Editing an antibody Fv against an SCP2 sterol-binding domain-containing protein

An arginine on a beta strand, with histidine, aspartate and hydrophobic side chains nearby, marks the site addressed on this SCP2 sterol-binding domain-containing protein from a Deltaproteobacteria bacterium. All structures and outcomes here are computed estimates of the interface, and none has been tested by experiment.

Target sequence: MVTTFQPTTASAAVEGLPQVFDPAAAAGVEAVILFDLSGREPGQWTVVLHDGTCRVMHGRTMEPTVTLVMDSDVWLAIARGEKSGRDAFMNGEYQVNGDLMFMMRFGKIFPVS

Starting antibody Fv: VH: QVQLQESGAEVMKPGASVKISCKATGYTSRIESIEWMKQRPGGGLEYIGEIILNYDVTYYNEKFKGKATFTADTSSNTAYMQLSSLTSEDSAVYYCARSHKGQQYWGQGTTLTVSS VL: DIELTQSPATLSVTPGDSVSLSCRASQSVNKKLHWYQQKSHEPPRLLIKYASTLLSGIPSRFSGSGSGTDFTLSINSVETEDFGMYFCGQVFGNTRTFGGGTKLEIK

In silico complex, binder last:
């Protein structure tokens, strides 16, 4: 309980999502999340939520149910708790394509900070 | 209702390859994942990796990269694991497993014996 | 690599005894630890997920506790059907590792 999730890179922030994943908050959720990052750390990651599990893979490996398009620095700030993901979305700092209703649950499924 | 049926026991010579099957019945979903485990004599379990059948997407434990190769036949809902360049260290029982609605189901195990 | 160390390696008990099995992780896995039972000539069976959640169909005499690095599986009043091997396994992050197991045997 002494170790907190404080990634120092945008890639580590995506790859660490299984560590902060809350399986109770994800009950009944089936999702494929594509992270499409630009800026300092460009790249794609696929995050699969299935039956209370969370897996992260490099690249676009599956047809996503939701795609997050954002600058890697914005993502890192959200992952570190330095920026509210909801506020960043409402301010147009990143784009969500696909299942917007799922994204309203994202913060509970991945409670960072 | 959910069942995993693995292929039968194998006796192989060093250097050969073997292919173990795992047929899943009783459930279909958009995402269907089969995990593979190795259990050597003495009881220790090792995770080999997984395949997501519908997408033919694989994930390997780094220790088994180059040793294990996963494939799938989605029409028969069957996962396959090929083990290459067999050595005595590959002698083990190999299990497949899947999760469904909060439960976990395991195949009966495939015993592999590699002997010279 | 997250290593899981189980102790003791063997636990010899009489039916009716209550026991605790230990699993220690080399780094915190939060509550992302599962417990498995394996009887002779059978596949492993998941008993407890996420440290403390009993799977449906598992007798209530089984319970799990712990978080971070130290985890315990408890069996209240061991029954003859409970003898066998017990493994812990971690599901923290993308990795999966298992402990070496504890053999629960009749005294």
């Amino acid at each position: 309980m002494v170790t907190t999730f404080q990634p120092t890179t945008a890639s580590a922030a995506v790859e660490g999502l299984p560590q902060v994943f809350d399986p109770a908050a994800a009950a009944g959720v089936e999702a494929v999340i594509l992270f499409d990052l630009s800026g300092r750390e460009p790249g794609q990651w696929t995050v699969v939520l299935h039956d209370g599990t969370c897996r992260v893979m490099h690249g676009r490996t599956m047809e996503p149910t939701v795609t997050l398009v954002m600058d890697s620095d914005v993502w890192l700030a959200i992952a570190r708790g330095e920026k509210s993901g909801r506020d960043a979305f409402m301010n147009g700092e990143y784009q969500v394509n696909g299942d917007l209703m799922f994204m309203m649950r994202f913060g509970k499924i991945f409670p960072v900070s | 209702q959910v069942q995993l049926q693995e292929s039968g026991a194998e006796v192989m010579k060093p250097g050969a390859s073997v292919k173990i099957s795992c047929k899943a019945t009783g459930y279909t979903s958009r995402i269907e994942s089969i995990e593979w485990m190795k259990q050597r004599p003495g009881g220790g379990l090792e995770y080999i990796g997984e395949i997501i059948l519908n997408y033919d997407v694989t994930y390997y434990n780094e220790k088994f990269k180059g040793k294990a190769t996963f494939t799938a036949d989605t029409s028969s809902n069957t996962a396959y694991m090929q083990l290459s360049s067999l050595t005595s260290e590959d002698s083990a029982v190999y299990y497949c497993a899947r999760s469904h609605k909060g439960q976990q189901y395991w195949g009966q195990g495939t015993t592999l014996t590699v002997s010279s | 690599d997250i290593e899981l160390t189980q102790s003791p390696a063997t636990l010899s008990v009489t039916p009716g005894d209550s026991v605790s099995l230990s699993c220690r992780a080399s780094q915190s896995v939060n509550k992302k630890l599962h417990w498995y039972q394996q009887k002779s000539h059978e596949p492993p069976r998941l008993l407890i997920k996420y440290a403390s959640t009993l799977l449906s169909g598992i007798p209530s005499r089984f319970s799990g506790s712990g978080s971070g690095t130290d985890f315990t599986l408890s069996i209240n009043s061991v029954e003859t059907e409970d003898f066998g091997m017990y493994f812990c396994g971690q599901v923290f992050g993308n990795t999966r590792t298992f402990g070496g197991g504890t053999k629960l045997e009749i005294k």

Binder residues are labelled HC (heavy chain) or LC (light chain) and numbered sequentially along each chain; residues without these labels belong to the target. Initially the arginine, R55, forms salt bridges with HC E35 and HC E50 and hydrogen bonds with HC Y47 and the LC N94 backbone. The CDR-H3 backbone meets target D51. Each step edits the incumbent, the best design so far, and is compared with it.

Step 1 combines HC Y55H with LC N94P and ranks lower. In the incumbent, HC Y55 in CDR-H2 rests on target M62, and the LC N94 backbone in CDR-L3 bonds to R55. Proline restricts the backbone and could disturb that bond, but the variant cannot be placed reliably enough to tell.

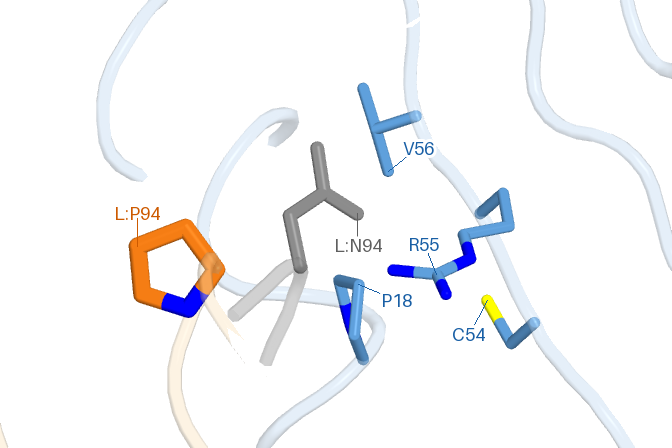
LC N94P, with the old side chain in gray, the new one in orange and target P18, C54, R55 and V56 in blue. Here and below, any dashes link polar atoms that lie close in one sampled model; the text goes by what most predictions agree on, which may be fewer bonds.

In step 2, HC E50V and HC Y55F are expected to reduce affinity. Valine cannot keep the salt bridge to target R55, while phenylalanine retains a ring that could meet M62. The lost charge is the likelier cause, though the pose is uncertain and neither edit is isolated.

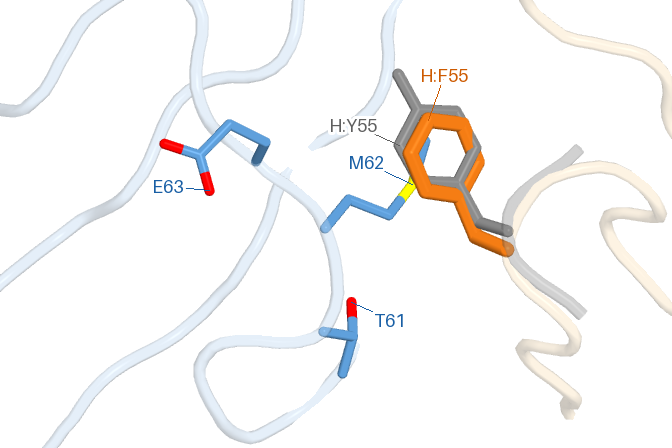
HC Y55F beside target T61, M62 and E63.

Step 3, HC V57A, is predicted to bind better. The CDR-H2 valine lies against target M57 and T61, the alanine against M57 and M62. HC I52 also reaches M57, and LC N94 meets V56, suggesting that a smaller side chain lets the surfaces settle together. The edit is carried forward.

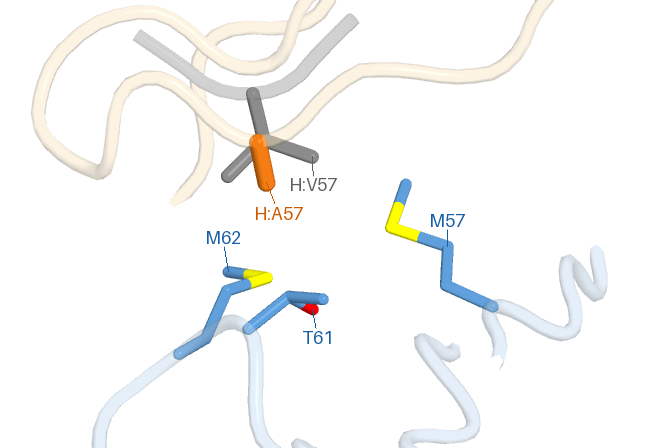
HC V57A with target M57, T61 and M62.

With LC F92I and LC G93P in step 4, the modelled interaction gets much weaker. Beforehand, LC F92 leans on target Q19 and LC G93 grazes P18, Q19 and R55. Losing the ring or stiffening CDR-L3 could spoil this fit, but no dependable pose emerges.

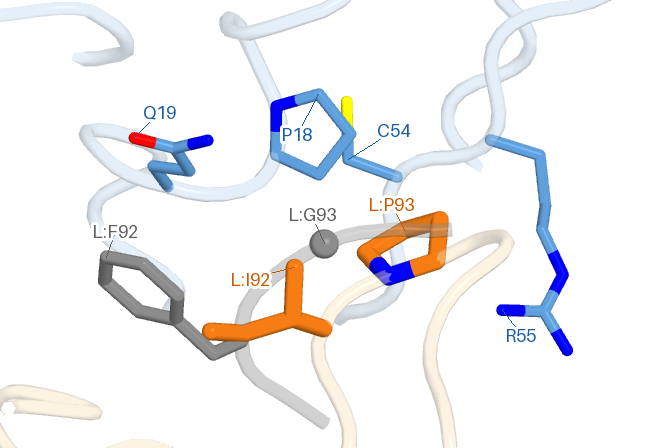
LC F92I and LC G93P, overlaid on the earlier pose, near target P18, Q19, C54 and R55.

Step 5 introduces HC I31K and HC S33R into CDR-H1 and is predicted to destabilize the complex. The lysine trades the isoleucine's packing on target V48 and H50 for a backbone hydrogen bond to H50. Where serine skimmed H50, arginine presses on H50 and T53, bringing its positive charge close to R55. The pose shifts and the HC E35 salt bridge disappears, plausibly through repulsion or crowding.

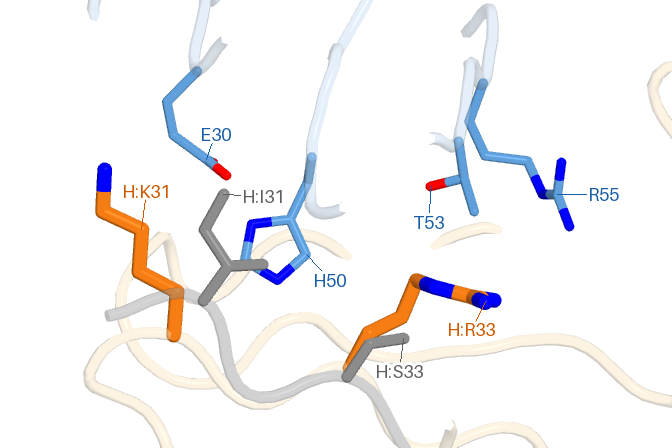
HC I31K and HC S33R near target E30, H50, T53 and R55, with the old binder overlaid on the new pose.

Step 6 pairs HC R30L with HC E35P and ranks higher. HC R30 only brushes target T65, whereas HC E35 bridges to R55; neither replacement holds a steady contact. Elsewhere, the HC I31 backbone gains a hydrogen bond to H50, HC S99 gains one to D51, and HC Y59 packs against R55. The benefit therefore seems indirect, perhaps a reshaping of CDR-H1 that outweighs the lost salt bridge. Both edits join the incumbent.

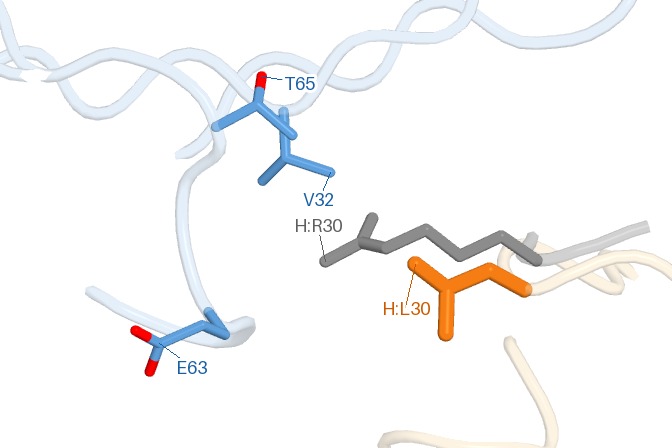
HC R30L with target V32, E63 and T65.

HC A57M and LC K32Y, in step 7, are expected to reduce affinity sharply. HC A57 fits against target M57, T61 and M62, and LC K32 in CDR-L1 hydrogen-bonds to the backbone of P18, Q19 and F21. Methionine may be too large, and tyrosine cannot mimic an ammonium group held among carbonyls. Without a trustworthy pose, both explanations remain open.

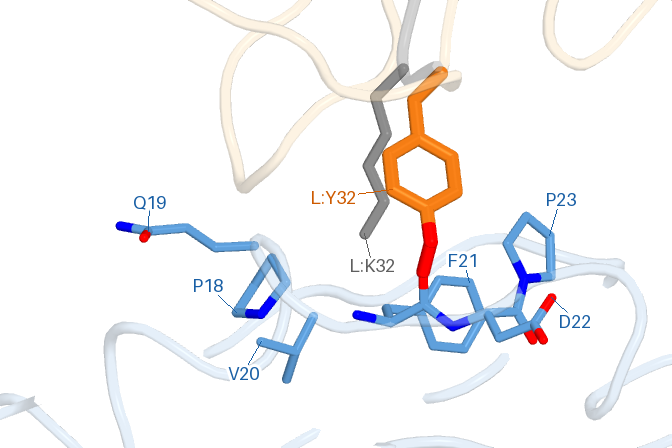
LC K32Y beside the target stretch from P18 to P23.

Step 8, LC N94I, leaves predicted binding about the same. Isoleucine keeps the backbone hydrogen bond to target R55 and the contact with V56, loses the side-chain hydrogen bonds to both, and adds packing on E15. New packing appears to offset the lost polar contacts, although HC contacts also rearrange. The incumbent keeps its asparagine.

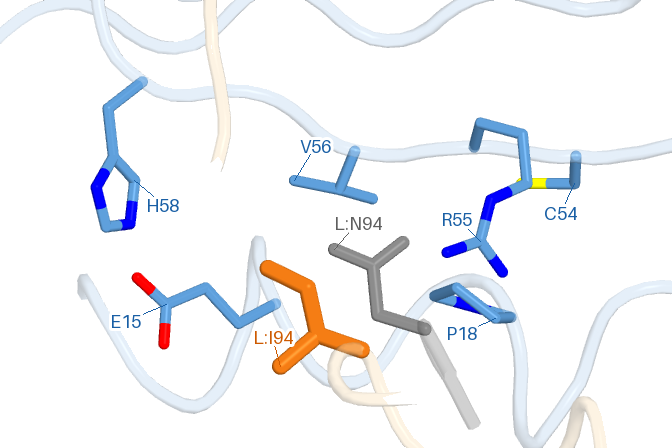
LC N94I among target E15, P18, R55 and V56.

Step 9 makes LC S28N and LC N94V, and the variant is predicted to bind far worse. LC S28 has no lasting target contact, while LC N94 bonds to R55 and V56. Since isoleucine is tolerated there, losing the amide is an insufficient explanation. The variant's placement is unresolved, and the contacts do not account for the drop.

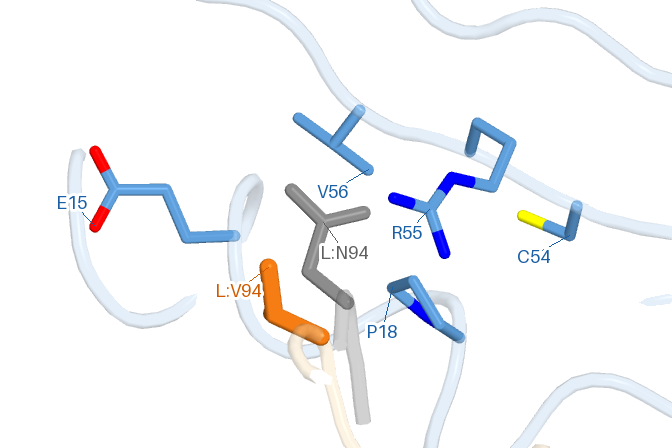
LC N94V near target E15, P18, R55 and V56.

In step 10, LC F92Y with LC T95N ranks lower. Tyrosine preserves the phenylalanine's packing and backbone hydrogen bond with target Q19 and adds a side-chain bond. The asparagine gives up the threonine's faint touch on R55, and HC Y59 also leaves R55. These losses around the arginine may explain the decline.

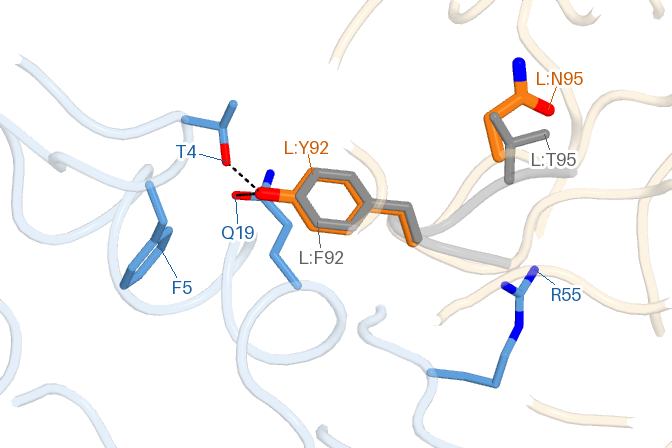
LC F92Y and LC T95N with target T4, F5, Q19 and R55.

Step 11, HC G102I plus LC G93R, is predicted to destabilize the complex greatly. HC I102 retains the backbone bond to target D51, but LC R93 finds no stable partner where glycine skirted P18 and Q19. Hydrogen bonds from HC S99 to D51 and LC K32 to P18 vanish, as does HC Y59 packing on R55. Either glycine may allow a loop shape that larger residues disfavor.

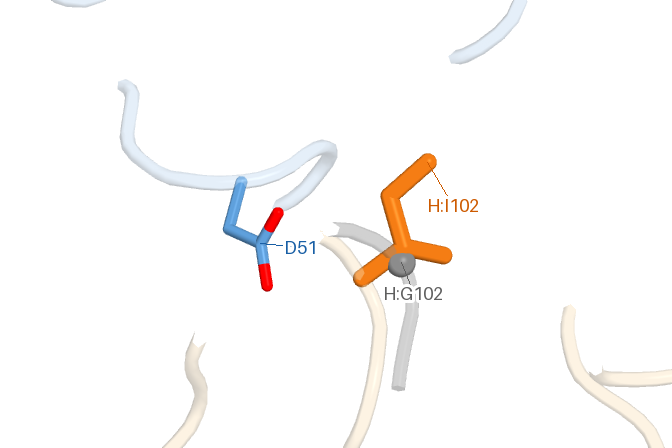
HC G102I next to target D51.

Step 12 applies LC F92Y alone, and the ranking is essentially unchanged. The contacts with target Q19 persist, and the added hydrogen bond brings no evident benefit, so phenylalanine stays. This points to LC T95N as the liability in step 10, at least alongside the tyrosine.

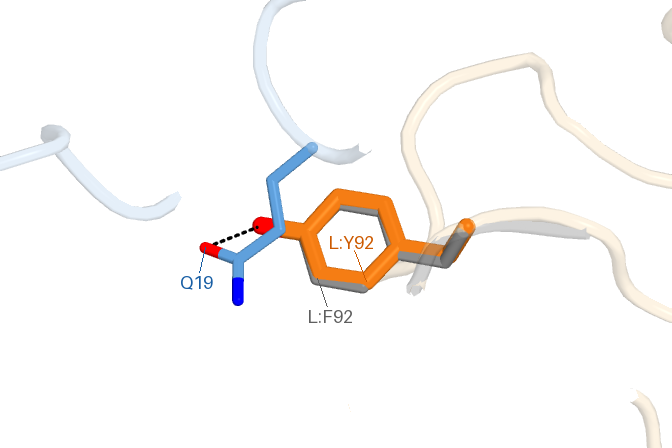
LC F92Y against target Q19.

With HC T58D and LC F92M in step 13, the modelled interaction gets weaker. Aspartate loses the threonine's marginal contact with target M57. Methionine still lies against Q19, but the bond between their backbones is absent. An aromatic ring may position CDR-L3 better, though the new HC charge could also contribute.

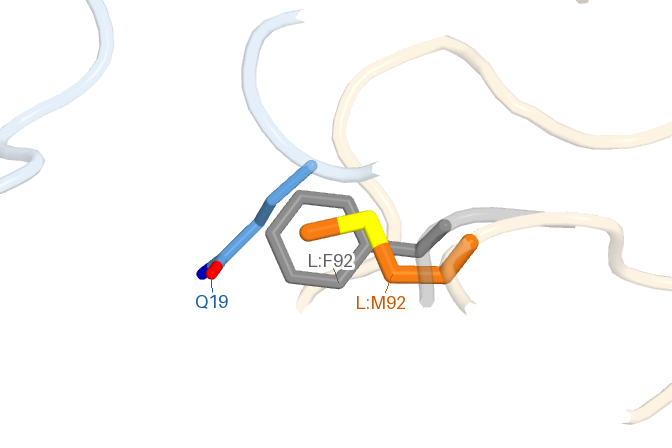
LC F92M beside target Q19.

Step 14 brings HC L30K and HC I31P, which are expected to enhance affinity. Unlike the leucine, the lysine reaches the target, packing on E30. Proline rests on V32, replacing the isoleucine's contacts with V48 and H50. HC E32 now hydrogen-bonds to H50, HC E50 meets M57, and the HC T58 backbone pairs with that of target H58, while HC I52 and HC A57 release M62. A more rigid CDR-H1 may favor this arrangement, but the edits share the credit, and both are retained.

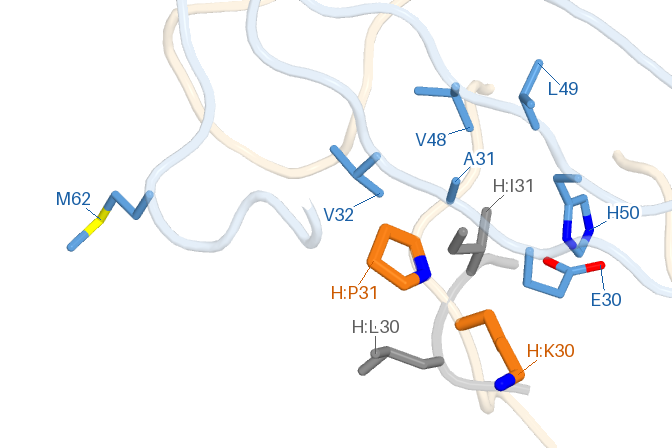
HC L30K and HC I31P with target E30, V32, V48 and H50.

In step 15, HC S33W with HC T58Y ranks far lower. Tryptophan covers target V48, R55 and M57, where serine made only glancing contact, and tyrosine loses the backbone bond to H58. The hydrogen bonds from HC E32 to H50 and HC Y47 to R55 also go. Added bulk seems to gain packing at the expense of polar contacts.

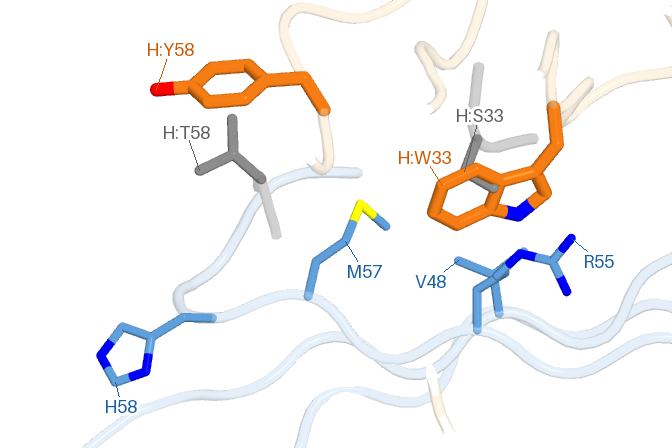
HC S33W and HC T58Y near target V48, R55, M57 and H58.

Step 16, HC E32P, is predicted to bind much worse. Glutamate both packs against target H50 and hydrogen-bonds to it, whereas proline hardly reaches it. The pose moves, breaking the HC T58 backbone bond and separating HC E50 and HC I52 from M57, and a new HC K30 salt bridge to E30 does not compensate. The lost H50 bond, the constrained backbone or both are probably responsible.

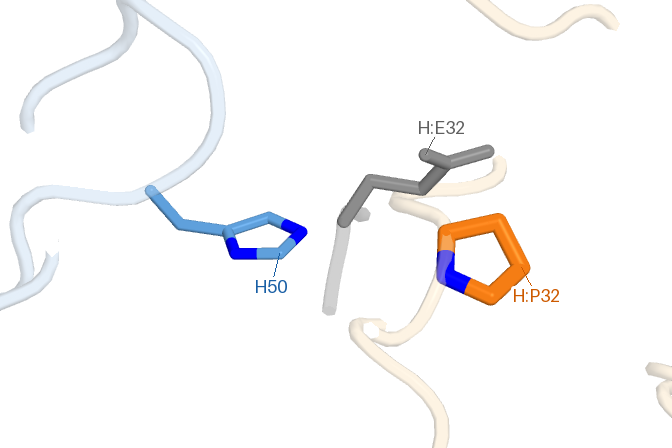
HC E32P at target H50, with the old binder overlaid on the new pose.

HC G102D and LC R96K, in step 17, are expected to reduce affinity substantially. The HC G102 backbone bonds to target D51, so aspartate would put one acid near another. LC R96 packs on R55 despite their like charges, and lysine lacks its flat guanidinium group. Either could matter, as the variant has no convincing pose.

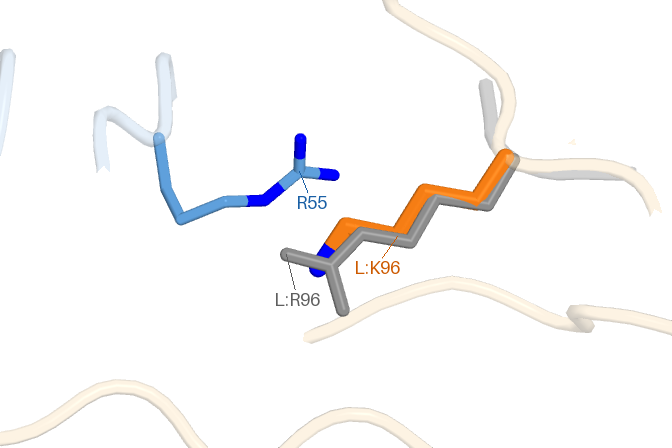
LC R96K, overlaid on the earlier pose, beside target R55.

The best design overall comes from step 14 and ranks far higher than the start. It carries HC R30K (by way of leucine), HC I31P, HC E35P and HC V57A, with the LC unchanged.

Final design: VH: QVQLQESGAEVMKPGASVKISCKATGYTSKPESIPWMKQRPGGGLEYIGEIILNYDATYYNEKFKGKATFTADTSSNTAYMQLSSLTSEDSAVYYCARSHKGQQYWGQGTTLTVSS VL: DIELTQSPATLSVTPGDSVSLSCRASQSVNKKLHWYQQKSHEPPRLLIKYASTLLSGIPSRFSGSGSGTDFTLSINSVETEDFGMYFCGQVFGNTRTFGGGTKLEIK

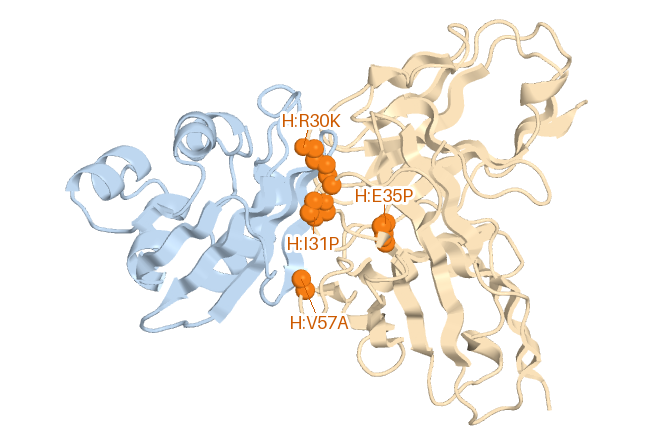
The final complex, with the target pale blue, the binder pale orange and side chains that differ from the start as orange spheres.

The predictions favor a binder that surrounds target R55 with an acid at HC E50, hydrogen bonds from HC Y47 and LC N94, and packing from LC R96; the HC E35 salt bridge is dispensable. Target H50 is served by the glutamate HC E32, and D51 by HC S99 and the backbone of HC H100 through HC G102. Around Q19, the models prefer the ammonium group of LC K32 and an aromatic ring at LC 92, with LC Y50 on nearby P23. Tyrosine at LC 92 and isoleucine at LC 94 are tolerated.

The hydrophobic patch of target V32, V48 and M57 is best matched by HC P31, introduced together with HC K30, by HC I52 and by a small residue at HC 57. The predictions argue against proline at HC 32. Less certainly, because the evidence comes from paired edits, they also discourage bulky residues at HC 33, replacing HC T58 or LC T95, and giving up the glycines at HC 102 and LC 93.